# Side-chain substitutions in a minibinder against trigger factor

The target is the FKBP-type PPIase domain of trigger factor from Alkaliphilus metalliredigens.

Target sequence: GDMVVIDYKGFVGEDQFEGGTAEKQSLTIGSNQFIPGFEEQLIGASIGDEIKVKVTFPEEYHSEELAGKEATFEVMVHEIKEKELP

Starting binder sequence: SRENFEKLMENPDYRKLYELFRKRLLKKAKGGREISEEEIENFFAIFLMSGRSVKEMDSEIDLLLQ

In silico complex, binder last:
Amino acid sequence: GDMVVIDYKGFVGEDQFEGGTAEKQSLTIGSNQFIPGFEEQLIGASIGDEIKVKVTFPEEYHSEELAGKEATFEVMVHEIKEKELP
Amino acid sequence: SRENFEKLMENPDYRKLYELFRKRLLKKAKGGREISEEEIENFFAIFLMSGRSVKEMDSEIDLLLQ
């Protein structure tokens, strides 16, 4: 899948949490690196888009505050690069 | 996002988790390509966003190092 470069800010309710915040993060769509459902919501995005992504953290997550909770991520898309095959 | 990483490290729980992650990642990467401190920090951000537990950390590191 395509590689995207994004910013994201994570919230549970109105509370931003630092473990879900990053800038200029590279992510390959379809890699399964992020929580299931996250990458799928970026399909069809354009550079400059701001997207609200909703996912649920697994119950066996290291943070009791986040485990089993639905989080909303405000995502900004900076770059989209088509994957080139060898 | 060095600033975000530094802010995260002010939390003792994240700092301990990062120290464990960094140690395991570098151990598994031994003999491979050189990995910068910035790359380790980025891999940690991906681990946090993966939703994987500490129990799954080694498996996640294997995927990151592919």

All structures and binding effects described here come from computation rather than measurement.

## Variant 1

The binder receives methionine in place of Ser50 and tryptophan in place of Gly51. Ser50, in helix 3, grazes target Gln33, Phe34 and Ile35; Gly51, in the following loop, lies near target Ile35, Pro58 and Tyr61. Should these substitutions be made, recognition is predicted to deteriorate sharply. No reliable pose emerges, perhaps because the larger side chains lack room. The starting design remains the running best.

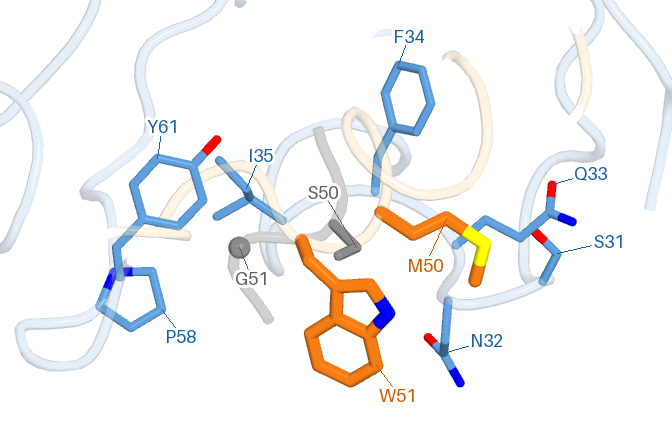
Methionine in place of Ser50 and tryptophan in place of Gly51, overlaid on the earlier pose, with old side chains gray, new ones orange and target residues, including Phe34, Ile35 and Tyr61, blue. In every panel, a dashed line is a polar contact in that particular model; a bond that most other predictions lack is treated as absent in the text.

## Variant 2

This variant has glutamine in place of Glu10, arginine in place of Lys28 and threonine in place of Ile46. Only Ile46, in helix 3, steadily touches the target, at Gln33 and Phe34. Swapped into the running best, the changes leave predicted binding about the same and are not kept. Thr46 still meets target Phe34, suggesting that isoleucine's full bulk is dispensable.

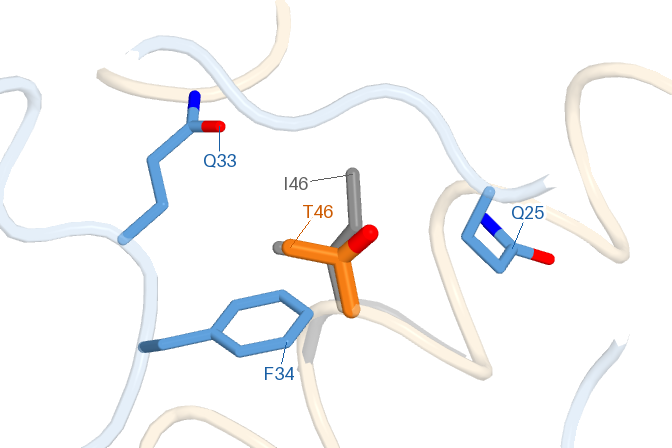
Threonine in place of Ile46, beside target Gln25, Gln33 and Phe34.

## Variant 3

Threonine in place of Ile46 returns, with proline in place of Asn4, a helix 1 residue that skims target Thr21, Ala22 and Glu23. Upon these substitutions, the complex is predicted to form more readily, and both are carried forward. Pro4 packs against all three strand residues, and binder Asn42 gains a hydrogen bond to target Gln25. Since Thr46 accompanied little change before, proline is the likelier contributor, its ring perhaps fitting the strand while steadying the start of the helix.

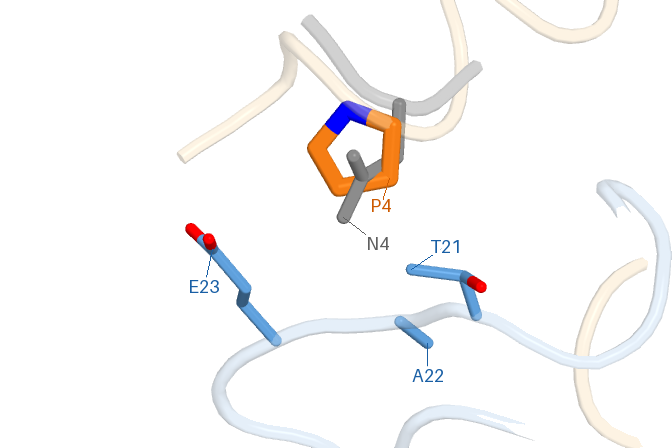
Proline in place of Asn4, beside target Thr21, Ala22 and Glu23.

## Variant 4

The binder takes lysine in place of Asn11, a loop residue near target Glu18, and phenylalanine in place of Glu60, a helix 4 residue near target Gln33. Should both be made, recognition is expected to improve, and this becomes the running best. Each new side chain packs against its target neighbor. Binder Leu8 also reaches target Gly19, binder Leu63 meets target Gln33, and binder Arg52 hydrogen-bonds to the target's Asn32 backbone. Broader packing may explain the gain, though neither substitution is tested alone.

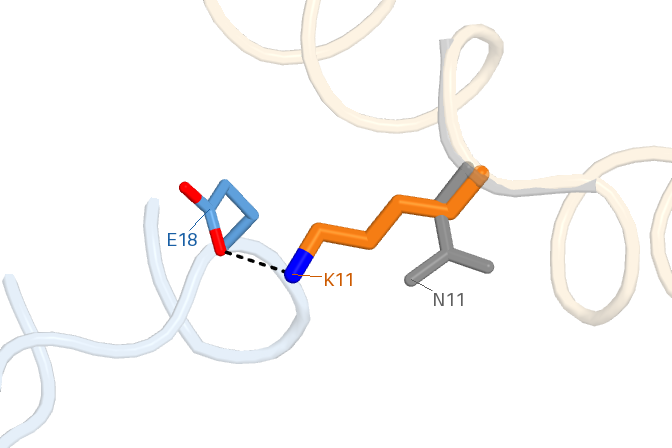
Lysine in place of Asn11, beside target Glu18.

## Variant 5

Lysine goes in place of Pro4, which rests on target Thr21, Ala22 and Glu23, and arginine in place of Ser53, a loop residue against target Glu60. Swapped into the running best, the pair impairs predicted binding and is dropped. Lys4 misses target Ala22, Arg53 forms no salt bridge, and binder Ser1, Lys11 and Tyr14 lose contacts. Positive charge near target glutamates apparently cannot replace close fit.

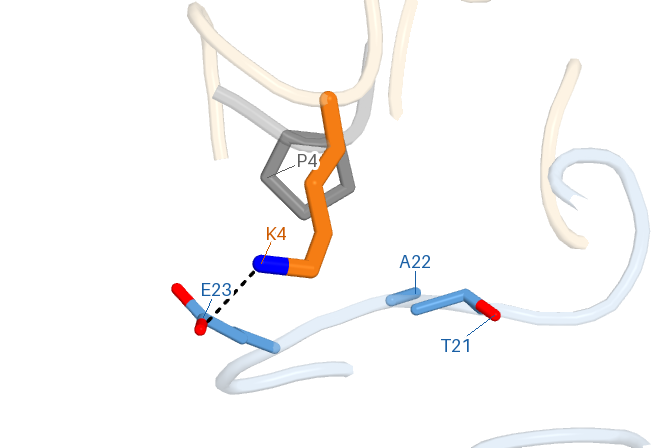
Lysine in place of Pro4, beside target Thr21, Ala22 and Glu23.

## Variant 6

The substitutions are arginine in place of Lys11, threonine in place of Ala45 and valine in place of Gly51. Lys11 packs against target Glu18, Ala45 grazes target Tyr8 and Gln25, and Gly51 skims target Ile35, Phe57, Pro58 and Tyr61. Upon these changes, the modelled complex forms far less readily, and none is kept. Arg11 gains salt bridges to target Glu18 and Glu65, and Val51 packs against glycine's former neighbors, but binder Pro4, Leu8 and Asn42 lose contacts. As in variant 1, bulk at position 51 may unseat the binder.

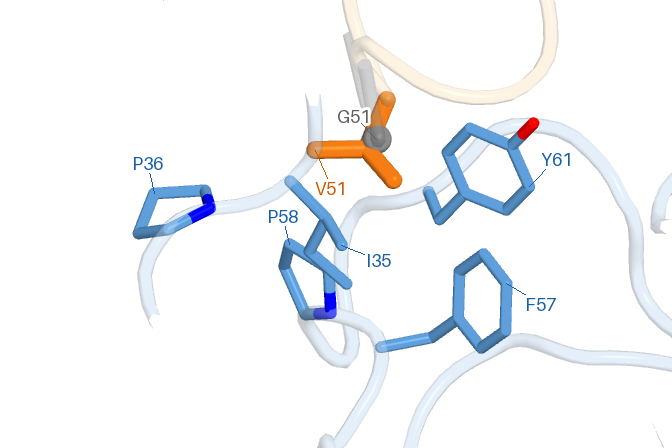
Valine in place of Gly51, beside target Ile35, Phe57, Pro58 and Tyr61.

## Variant 7

Here isoleucine stands in place of Lys7, phenylalanine in place of Leu8 and threonine in place of Ser53. Both helix 1 residues touch target Glu18, Leu8 also covers target Gly19, and Ser53 meets target Glu60. Should these be made, predicted recognition deteriorates greatly, so the running best stands. Phe8 loses target Gly19, and binder Ser1 and Pro4 lose strand contacts, suggesting that the new shapes displace helix 1.

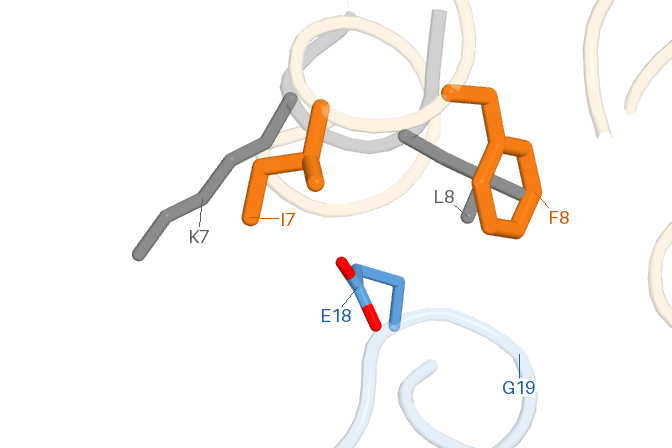
Isoleucine in place of Lys7 and phenylalanine in place of Leu8, beside target Glu18 and Gly19.

## Variant 8

The binder carries histidine in place of Lys7, tryptophan in place of Leu48 and arginine in place of Leu64. Lys7 touches target Glu18 and Leu64 grazes target Gln33. Leu48, in helix 3, packs against target Gly19 and His62 while its backbone hydrogen-bonds to target Tyr61. Swapped into the running best, the set severely impairs predicted binding and is discarded. The binder cannot be placed with confidence; crowding by tryptophan is one possible cause.

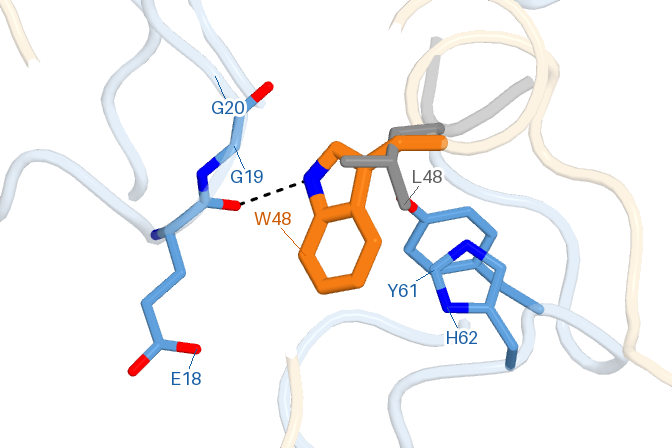
Tryptophan in place of Leu48, with target Gly19, Tyr61 and His62.

## Variant 9

Lysine comes in place of Ser1, which hydrogen-bonds to target Glu23, and asparagine in place of Val54, a loop residue skimming target His62. Upon these substitutions, the complex is expected to form much less readily, and neither is retained. Lys1 has no steady partner, while Asn54 remains peripheral. The lost terminal bond hardly explains so large a decline.

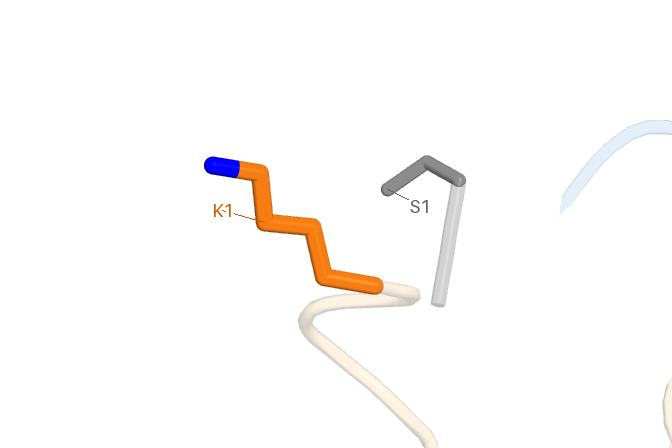
Lysine in place of Ser1, with the old binder overlaid on the new pose and no target residue within drawing range.

## Variant 10

This variant has alanine in place of Ser1, the partner of target Glu23, and isoleucine in place of Met49. From helix 3, Met49 nestles among target Tyr8, Phe34, Phe38 and Phe73 and makes a backbone-to-backbone hydrogen bond with target Ile35. Should both be made, recognition is predicted to deteriorate steeply, so they are set aside. Ile49 keeps methionine's partners, but the bond to target Glu23 disappears, and binder Pro4 and Leu48 lose contacts. A side chain branched near the backbone may seat differently in this aromatic pocket.

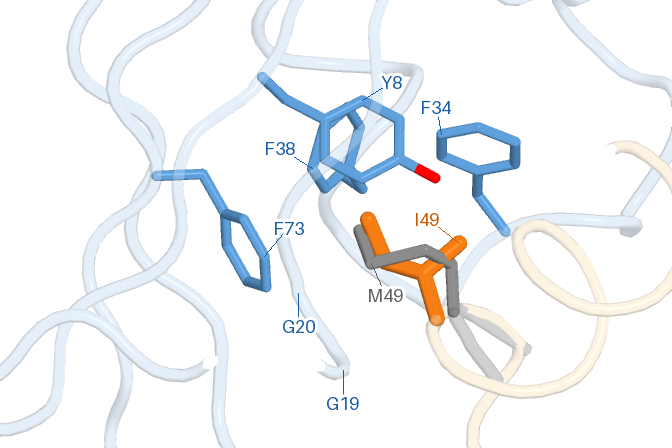
Isoleucine in place of Met49, among target Tyr8, Phe34, Phe38 and Phe73.

## Variant 11

Serine goes in place of Arg52, a loop residue bonded to the target's Asn32 backbone, and arginine in place of Leu64, near target Gln33. Swapped into the running best, the pair weakens predicted binding and is not kept. Ser52 loses the hydrogen bond, probably for lack of reach. Arg64 packs against target Gln33, but binder Phe60 and Leu63 no longer do.

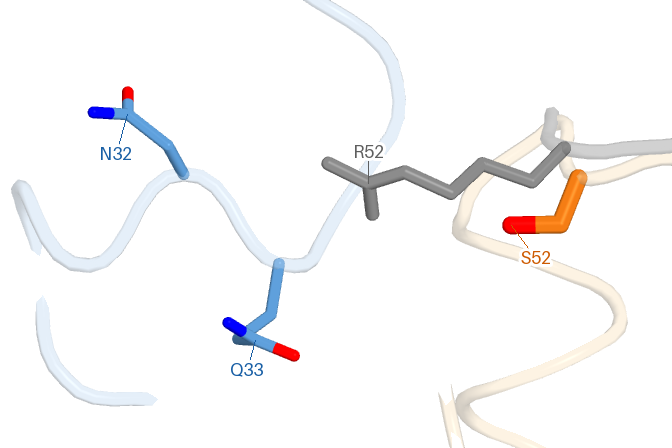
Serine in place of Arg52, with target Asn32 and Gln33.

## Variant 12

The binder receives glycine in place of Ala45, isoleucine in place of Lys55 and tyrosine in place of Leu64. The old residues only brush the target: the first at Tyr8 and Gln25, the second at Glu60, the third at Gln33. Upon these changes, the modelled complex forms far less readily, and the running best stands. No new side chain gains packing, while binder Arg52 and Leu63 lose contacts. Glycine may loosen helix 3, although the contacts leave the cause open.

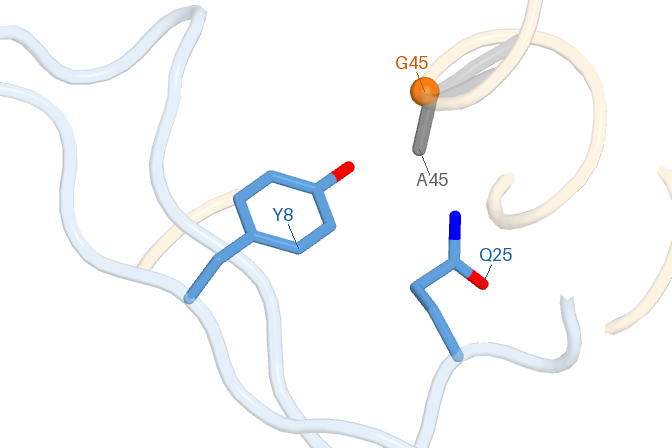
Glycine in place of Ala45, beside target Tyr8 and Gln25.

## Variant 13

The substitutions are arginine in place of Glu3, glutamine in place of Asn42 and proline in place of Ser53. Glu3 has no steady target partner, Asn42 in helix 3 hydrogen-bonds to target Gln25, and Ser53 touches target Glu60. Should these be made, recognition is predicted to improve, and all three enter the running best.

Gln42 reaches the target's Lys24 backbone, while its own backbone and binder Thr46 hydrogen-bond to target Gln25. Pro53 keeps serine's contact and may stiffen the loop; Arg3 remains unengaged. Together these changes seem to outweigh contacts lost by binder Ser1, Lys7 and Leu48.

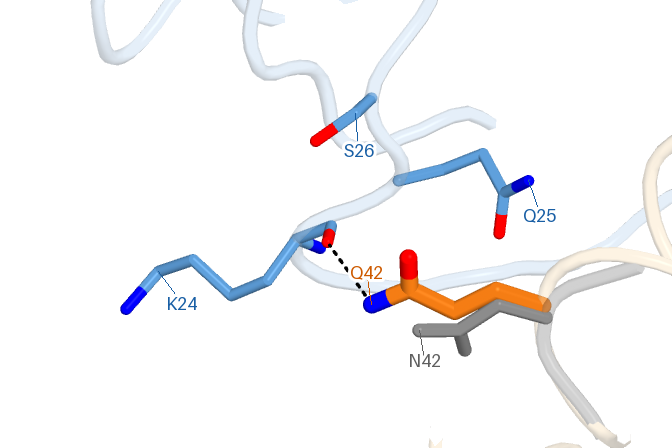
Glutamine in place of Asn42, beside target Lys24, Gln25 and Ser26.

## Variant 14

Valine stands in place of Met49, lysine in place of Pro53 and glutamine in place of Leu63. The old residues meet the target's aromatic pocket, Glu60 and Gln33, respectively. Swapped into the running best, the set greatly impairs predicted binding and is dropped. Val49 misses target Phe38, and binder Tyr14 and Leu17 leave target His62. Lys53 gains a salt bridge to target Glu60 and Gln63 bonds to the target's Ser31 backbone, apparently too little to offset an underfilled pocket.

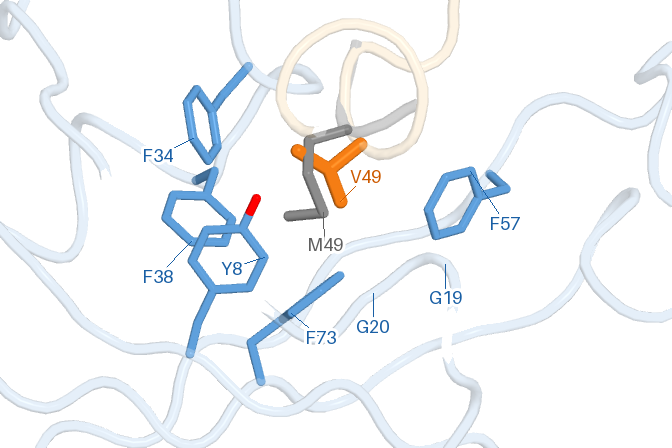
Valine in place of Met49, among target Tyr8, Phe34, Phe38 and Phe73.

## Variant 15

The binder takes tryptophan in place of Met49, the pocket residue, with histidine in place of Leu63 and aspartate in place of Leu64, both near target Gln33. Upon these substitutions, the complex is predicted to form much less readily, and none is kept. No dependable pose results. The indole may be too large for the pocket, though the polar residues could also disturb helix 4.

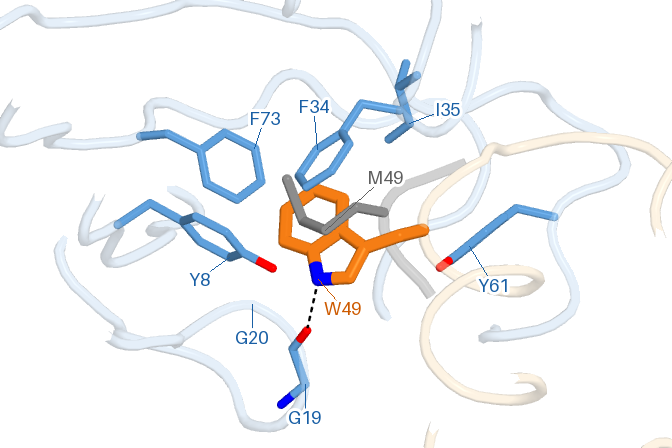
Tryptophan in place of Met49, with target Tyr8, Phe34, Tyr61 and Phe73.

## Variant 16

Glutamine goes in place of both Lys7 and Lys11, which respectively graze and pack against target Glu18, and aspartate in place of Ser50, near target Gln33, Phe34 and Ile35. Should these be made, predicted recognition deteriorates sharply, leaving the running best unchanged. Gln11 hydrogen-bonds to target Glu18, and Asp50 packs against target Gln33, which binder Leu63 loses. Shielding a carboxylate from water beside nonpolar residues may be costly.

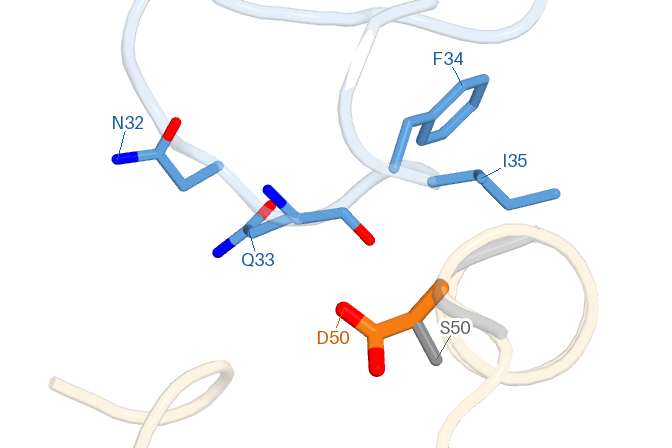
Aspartate in place of Ser50, beside target Gln33, Phe34 and Ile35.

## Variant 17

Histidine comes in place of both Pro4, on target Thr21, Ala22 and Glu23, and Pro53, on target Glu60. Swapped into the running best, the pair severely impairs predicted binding and is discarded. His4 hydrogen-bonds to target Glu18 but, like Lys4 earlier, misses target Ala22. His53 keeps its contact, while binder Tyr14 and Gln42 lose packing. Proline's compactness or rigidity may matter at either site.

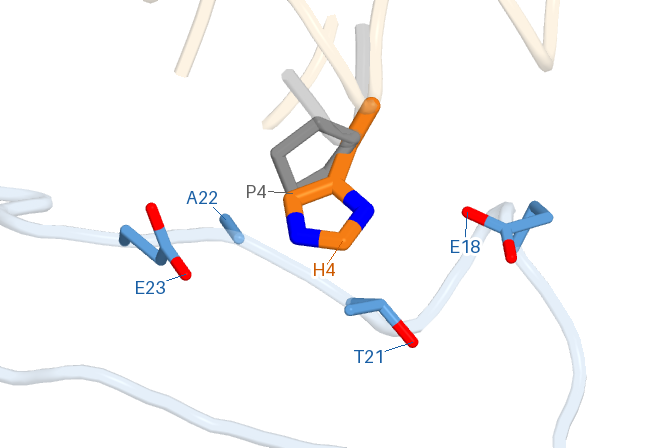
Histidine in place of Pro4, beside target Glu18, Thr21, Ala22 and Glu23.

## Variant 18

This variant has glutamate in place of Met49, in the aromatic pocket, and alanine in place of Leu64, which skims target Gln33. Upon these substitutions, the complex is expected to form far less readily, and neither is retained. No trustworthy pose is found, plausibly because burying a negative charge among aromatic rings is unfavorable.

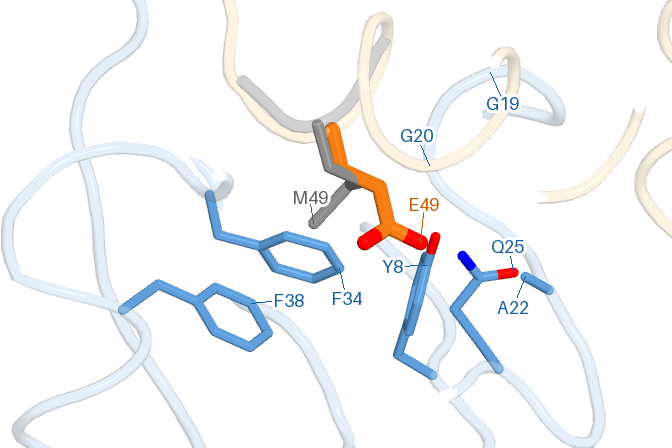
Glutamate in place of Met49, overlaid on the earlier pose, with target Tyr8, Phe34 and Phe38.

## What the predictions favor

Variant 13 is the best design overall, with predicted binding far better than that of the start. It carries Arg3, Pro4, Lys11, Gln42, Thr46, Pro53 and Phe60, and its interface is modelled with confidence.

Final sequence: SRRPFEKLMEKPDYRKLYELFRKRLLKKAKGGREISEEEIEQFFATFLMSGRPVKEMDSFIDLLLQ

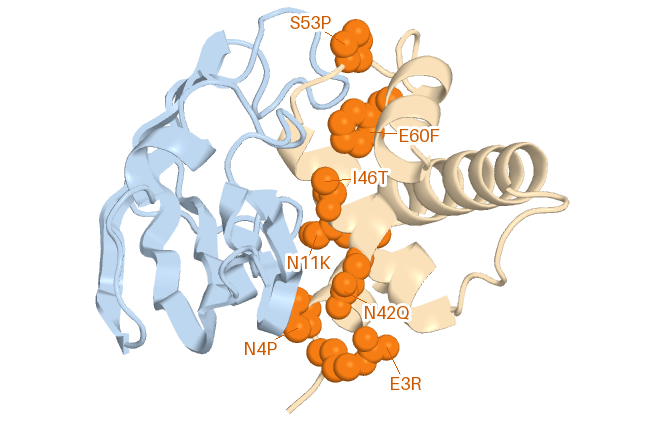
The whole final complex, with the target pale blue, the binder pale orange and side chains that differ from the start as orange spheres.

The predictions favor a flexible, unbranched, nonpolar methionine at binder position 49, lying among target Tyr8, Phe34, Phe38 and Phe73. Backbone hydrogen bonds from binder Leu48 and Met49 to target Tyr61 and Ile35 secure this segment, flanked by the small Ala45, Ser50 and Gly51. Nearby, the neutral polar Gln42 and Thr46 suit target Lys24 and Gln25.

Around this center, close packing is favored: Pro4 on the target's Thr21 to Glu23 strand, Leu8 and Lys11 on target Glu18, Tyr14 and Leu17 on target His62, and Phe60 and Leu63 on target Gln33. Binder Pro53 rests against target Glu60, with which binder Lys55 forms a salt bridge.

The predictions disfavor variants with branched, oversized or charged residues at binder position 49, larger residues at 48, 50 or 51, or no proline at 4, although each such substitution comes with others. New salt bridges and hydrogen bonds at the rim do not rescue predicted binding when the central fit appears disturbed.